# A minibinder against a Hahella hydrogenase maturation protease

A phenylalanine at the end of a target helix is the landmark of this site on the Hahella hydrogenase maturation protease. Beside it lie a leucine and two valines, bordered by charged and polar residues.

The target sequence, possibly a single domain, is: MRVGRFYMNGGLTLIIGYGNPGRQDDGLGPEFVRRVDDGNWQGVSTQVNYQLTVEDAVDIARYPRIIFVDATIEPSIATEQGFSFTPVGEASGQPFASHSLTPGSLMELARTLFDARAEAYILAISGYEFDQFEEKLSARAEANLLNALDYCRQWLQRHPVSELESHA

The starting 81-residue minibinder is: MSERERFGRVLFRIAIEAIEEFYERRLEYISDEELRRIIRRYIRRYRLSPRMAREIERMLFIFFALFLEQRRERRERERRR

Predicted starting complex, target first:
């Protein structure tokens, strides 16, 4: 199922949410995707992973646009709404390594081996509680998630992807 | 169809099919020789020049070596936690 042609709505944007839903706010990525699926967003396909995988490079090469969604605790999250939305670009700089995949290294792998042409973005959502085995977001993480969902939906509406930019 | 377009299509198709085989058979701890044998089996299904076949094998080997390394590492982490 995960390998092959699993696309919701057949969209031109692939949203990849990743993290551990069993570790409180580390479930922000997967929960983001669940909310997108429940909202029947047009023009998107979704994928949920515990972590980024090497085989994701194959799926990435099929789309003109990728959005990676993950939880973060880093101080670089500066918005009052509790998330950042930034392009994955030339700043990835690091040699790829299969066991330490980042959005940047994964895009480099897809580009190098499968001629991926996708533009890619990181939607990083601030989380606060990670230490307990519990399938529940903190109240603050929930608020940030809702803000990120609203922003992402509006952003996609304002930035449609042309089919001329797809790889298929 | 240009040679570059054919190269890309064959590479992509084999990658998808082989990924499915690795998942279905739970192939994680195989030697480099076994990996090359599997890749060559997929390549032989296509009528490719020897040059194109070698290049596709090279790229697929790099990809699947990384793929298998990540799967083994995930398995090891799960056993240690």
């Amino acid at each position: 199922m995960r390998v092959g042609r699993f696309y919701m709505n057949g969209g031109l944007t692939l949203i990849i949410g990743y993290g551990n839903p069993g570790r409180q706010d580390d479930g922000l990525g997967p929960e983001f995707v669940r909310r997108v699926d429940d909202g029947n967003w047009q023009g998107v396909s979704t994928q949920v992973n515990y972590q980024l995988t090497v085989e994701d490079a194959v799926d990435i090469a099929r789309y003109p646009r990728i959005i990676f969604v993950d939880a973060t605790i880093e101080p670089s999250i500066a918005t009052e709404q509790g998330f950042s939305f930034t392009p994955v670009g030339e700043a990835s700089g690091q040699p790829f390594a299969s066991h330490s995949l980042t959005p940047g290294s994964l895009m480099e792998l897809a580009r190098t081996l499968f001629d991926a042409r996708a533009e890619a973005y990181i939607l990083a959502i601030s989380g606060y509680e990670f230490d307990q085995f519990e399938e529940k977001l903190s109240a603050r993480a929930e608020a940030n998630l809702l803000n990120a969902l609203d922003y992402c939906r509006q952003w996609l509406q304002r930035h449609p992807v042309s089919e001329l930019e797809s790889h298929a | 169809m240009s040679e570059r377009e054919r190269f890309g299509r064959v590479l992509f198709r084999i990658a998808i099919e082989a990924i499915e085989e690795f998942y279905e058979r739970r192939l994680e701890y195989i030697s480099d020789e076994e990996l090359r044998r599997i890749i060559r089996r997929y390549i032989r299904r296509y009528r490719l020049s020897p040059r194109m076949a070698r290049e596709i094998e090279r790229m697929l080997f790099i990809f699947f070596a990384l793929f298998l390394e990540q799967r083994r590492e995930r398995r090891e982490r799960e056993r240690r936690r």

The binder meets the site with helices 1 and 3. All structures and binding outcomes here are computed, not measured. Each variant is built on, and compared with, the best design so far, the current lead.

## The target's Glu55 and Ser98 loop

The first variant is Ile19Met + Glu69Leu. The binder's Ile19, on helix 1, rests against target Glu55, while Glu69, on helix 3, hydrogen-bonds to target Ser98. The variant is predicted to perform far worse than the starting design. The model finds no reliable placement for it, and either edit could be responsible.

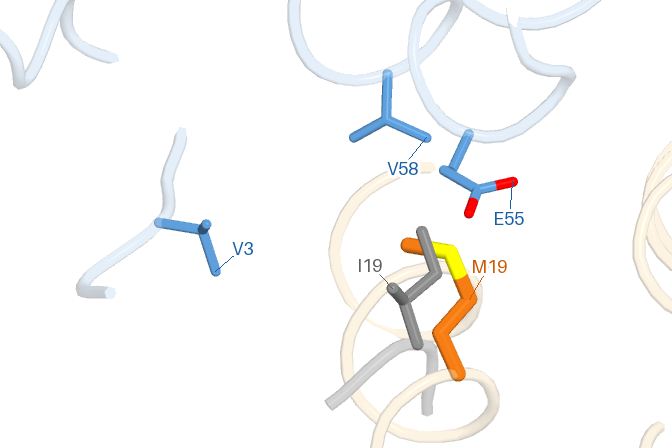
Ile19Met near target Glu55 and Val58, with the old side chain gray, the new one orange and target residues blue. Dashes in these pictures mark polar contacts in a single prediction; only those that persist from model to model count as bonds in the text.

Glu69Gln alone swaps that partner of Ser98 for its uncharged amide. The predicted effect on binding is neutral. Gln69 only grazes Ser98, so neither the charge nor the hydrogen bond seems essential. The starting design remains the current lead.

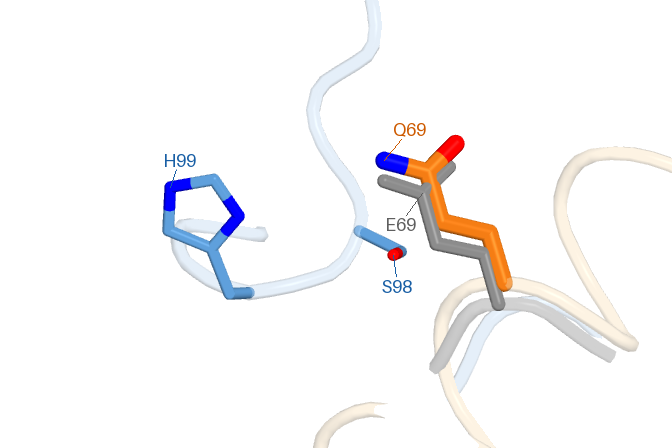
Glu69Gln beside target Ser98 and His99.

Phe12Gln + Phe67Gln replaces two binder rings: Phe12 lies against target Val58 and Arg62, and Phe67 against Val54 and Glu55. Here the edits sharply lower predicted binding. No dependable pose emerges. Lost nonpolar cover over the valines is a plausible cause, but this pair cannot tell us which ring matters.

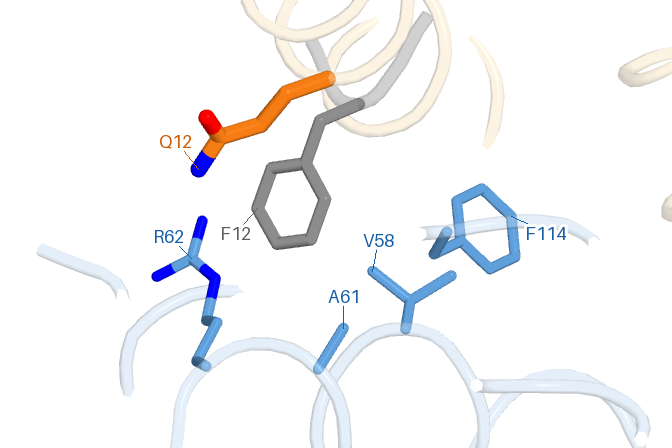
Phe12Gln, laid onto the earlier design's pose, with target Val58, Ala61, Arg62 and Phe114.

Glu69Ile puts a branched hydrocarbon in place of the acid bonded to target Ser98. With the current lead as the baseline, it greatly lowers predicted affinity. The binder again has no convincing placement. Since glutamine is tolerated, this loop-facing position probably prefers a flexible polar side chain, which also casts suspicion on the earlier leucine.

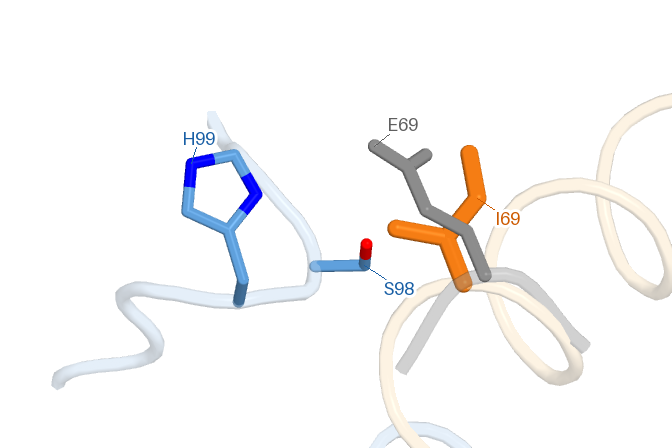
Glu69Ile, laid onto the earlier design's pose, beside target Ser98 and His99.

## The target's Val54 and Val58 face

Phe67Met changes the helix 3 ring lying against target Val54 and Glu55. Its predicted affinity improves on the current lead, and the edit is carried forward. Met67 touches the same residues, so the contacts alone do not explain the gain. A slimmer, flexible side chain may fit more comfortably while staying nonpolar.

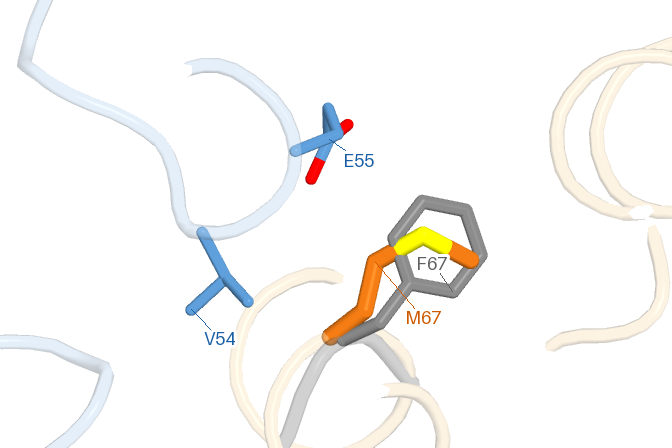
Phe67Met against target Val54 and Glu55.

Phe12Gln now comes alone, in a design where Phe12 touches target Val58, Ala61 and Phe114. The edit appears inconsequential for predicted binding and is not kept. Gln12 merely brushes those residues and Arg62, so the ring seems dispensable. That points to Phe67Gln as the trouble in the earlier pair, although the background now differs.

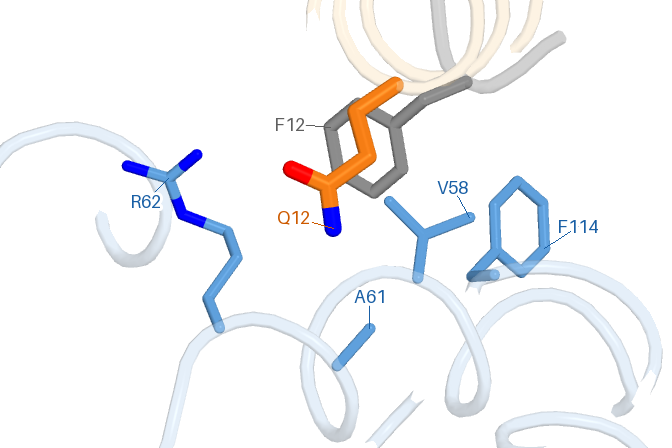
Phe12Gln near target Val58, Ala61, Arg62 and Phe114.

Phe12Leu + Ala15Gly shrinks that same ring and removes the helix 1 methyl group resting on target Phe114. The variant is predicted to perform on par with the current lead, which stays. Leu12 still reaches Val58 and Phe114, while Gly15 makes no lasting contact. This stretch apparently can spare some packing.

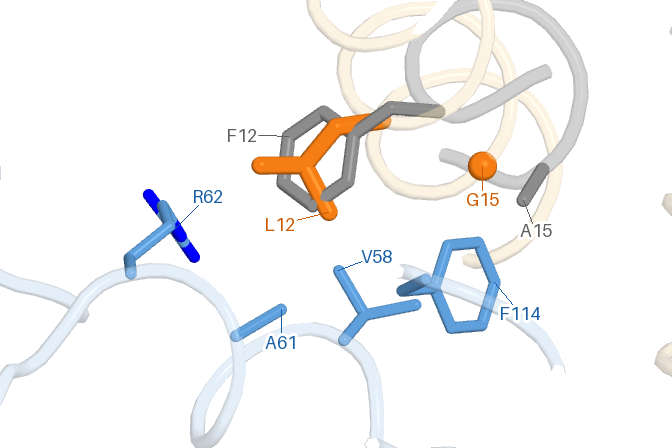
Phe12Leu + Ala15Gly facing target Val58, Ala61, Arg62 and Phe114.

Leu66Phe enlarges the helix 3 residue that sits against target Val54 and Phe96. The computed effect on binding is strongly detrimental. With no trustworthy pose to inspect, I can only infer that a rigid ring is too bulky for the space leucine occupies.

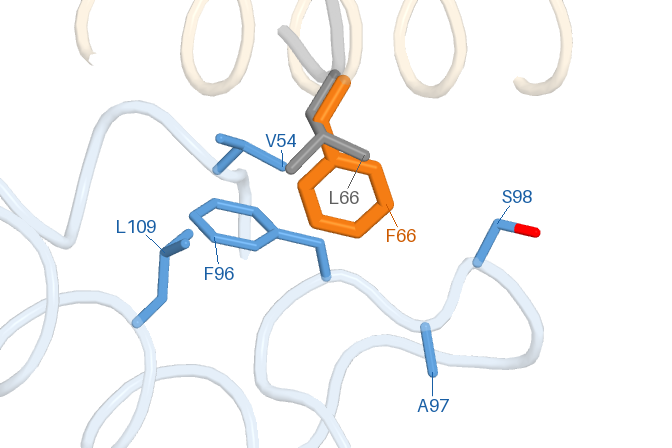
Leu66Phe among target Val54, Phe96, Ser98 and Leu109.

## The polar rim and the patch it surrounds

Gly8Lys + Met59Lys alters both contacting helices. The binder's Gly8 has no regular partner, and Met59 lies on target Leu113. Here the edits raise predicted binding, and both join Met67 in the current lead. Lys8 forms a salt bridge with target Asp115. Lys59 keeps the Leu113 contact and hydrogen-bonds to the backbone of Thr112. Lysine probably suits this helix end because its stem can pack while its amine reaches an exposed carbonyl, but neither edit can be credited separately.

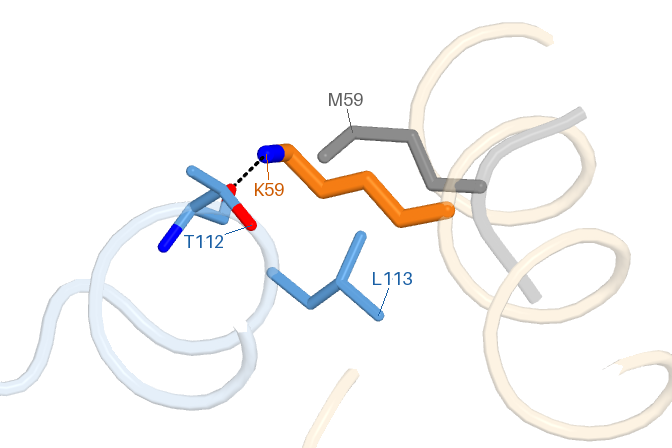
Met59Lys beside target Thr112 and Leu113.

Tyr23Lys replaces a helix 1 tyrosine that hydrogen-bonds to target Glu55 in the starting design but has no consistent contact in the current lead. The edit keeps predicted affinity at baseline and is not adopted. Lys23 also stays clear of the target, which likely explains the indifference. Binder Arg71 picks up a salt bridge with Glu55, without evident net benefit.

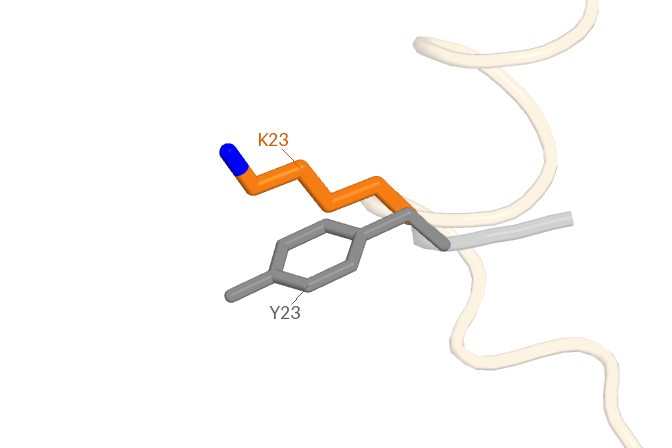
Tyr23Lys, with no target residue close enough to draw.

Phe63Tyr adds a hydroxyl to the helix 3 ring nestled among target Val54, Glu55, Val58, Leu113 and Phe114. Predicted affinity is diminished versus the current lead. Tyr63 gains a hydrogen bond to the Glu55 backbone but loses Val58, and binder Gln70 no longer rests on target Thr53. The new bond probably cannot repay the cost of burying a polar group and shifting the packing.

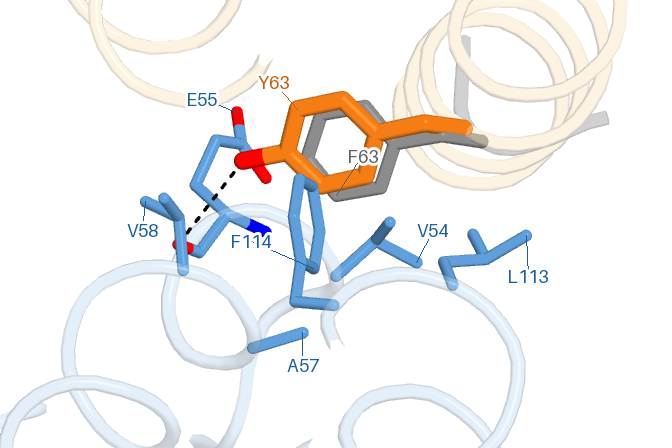
Phe63Tyr among target Val54, Glu55, Val58, Leu113 and Phe114.

Phe12Arg puts a charge where the ring currently touches target Val58, Ala61, Arg62 and Phe114. It appears to make little difference to predicted binding, so Phe12 stays. Arg12 lies against the like-charged Arg62, while binder Ile16 gains contact with Val58 and Lys8 packs against Asp115. These adjustments may compensate, and the position again looks permissive.

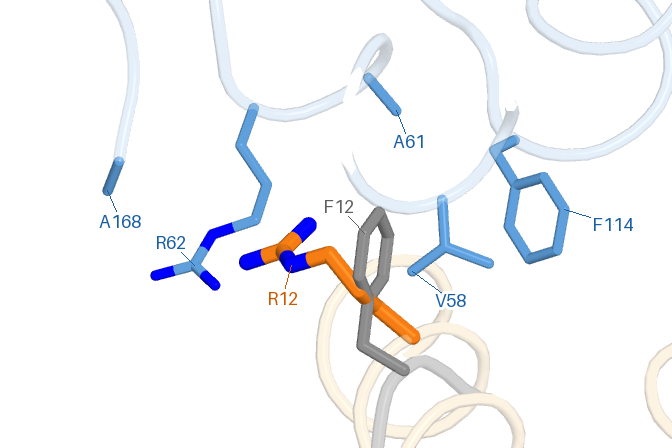
Phe12Arg near target Val58, Ala61, Arg62 and Phe114.

Glu69Lys reverses the charge of the residue that touches and hydrogen-bonds to target Ser98. The variant is predicted to match the current lead, which is unchanged. Lys69 just skims target His99, and the salt bridge from binder Lys8 to Asp115 disappears, suggesting that it is not indispensable. Position 69 seems to accept flexible polar residues whatever their charge.

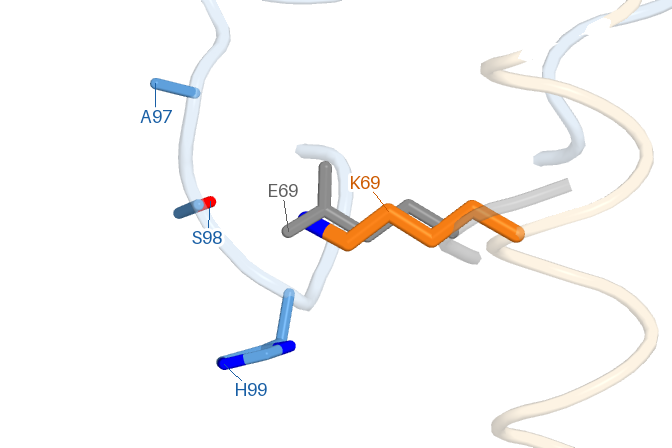
Glu69Lys beside target Ala97, Ser98 and His99.

## The target's Phe114 and the backbone around Leu52

Leu11Asn + Gln70Ala changes one residue on each contacting helix. The binder's Leu11 rests on target Phe114, while Gln70 hydrogen-bonds to the backbone of Leu52 and Val54 and packs against Thr53 and Val54. The predicted effect on binding is severely detrimental.

Asn11 still touches Phe114 and bonds to the Leu113 backbone, and binder Leu60 also meets Phe114. Ala70, however, touches only target Ser98, and the Lys8 salt bridge is lost. Losing the glutamine's backbone bonds is a tempting explanation, but a polar residue against Phe114 could also contribute.

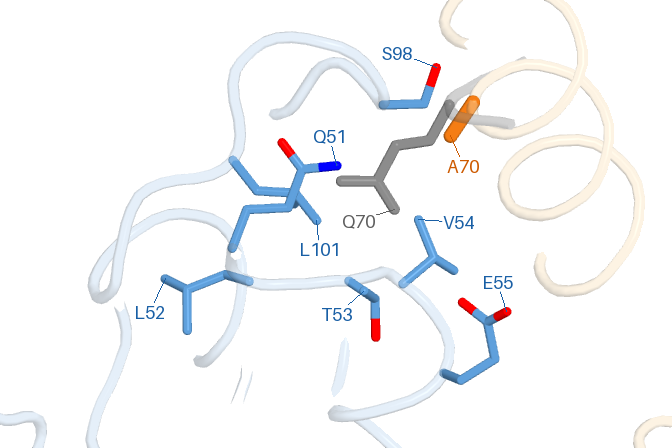
Gln70Ala near target Leu52, Thr53, Val54 and Ser98.

Ala15Lys puts a long, charged side chain in place of the methyl group against target Phe114. Here the edit drastically lowers predicted binding. The model cannot settle on a pose. Given that glycine is tolerated alongside Leu12, the likely problem is crowding or a buried charge.

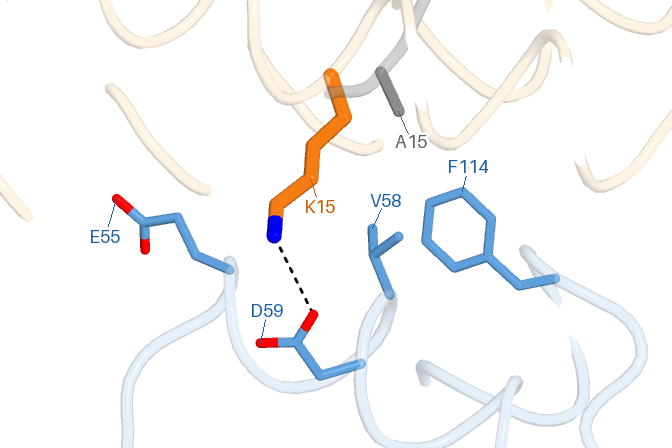
Ala15Lys near target Glu55, Val58, Asp59 and Phe114.

## What the target wants

The best design overall carries Gly8Lys + Met59Lys + Phe67Met. Its interface is confidently modelled, and it is predicted to bind far better than the starting design.

Its sequence is: MSERERFKRVLFRIAIEAIEEFYERRLEYISDEELRRIIRRYIRRYRLSPRMAREIERKLFIFFALMLEQRRERRERERRR

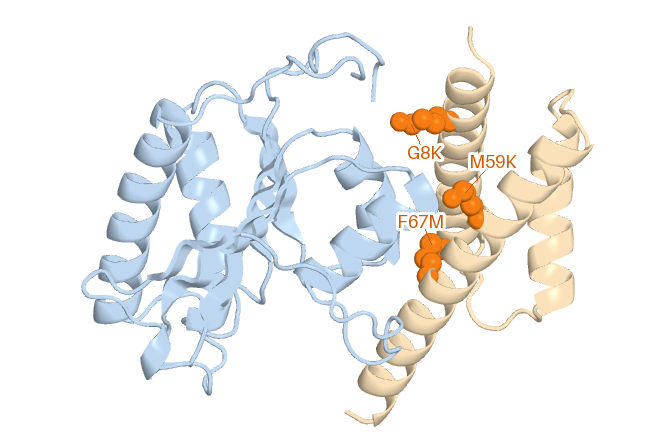
The final complex, with the target pale blue, the binder pale orange and side chains that differ from the start as orange spheres.

The predictions favor close nonpolar packing over the target's Val54, Val58, Leu113 and Phe114. Binder helix 3 supplies most of it, with phenylalanine at 63, leucine at 66 and methionine at 67. Binder position 15 should stay small against Phe114. Leu11 and the backbone-binding Gln70 are worth retaining, although they are only tested together.

At the rim, the predictions favor lysines at binder positions 8 and 59 as a pair, reaching target Asp115 and the Thr112 backbone. Binder position 69 accepts flexible polar side chains, position 12 takes varied chemistry, and position 23 tolerates lysine. They argue against a ring at 66, a hydroxyl on the ring at 63, a long charged residue at 15, a branched hydrocarbon at 69 and, less certainly, a polar amide at 67.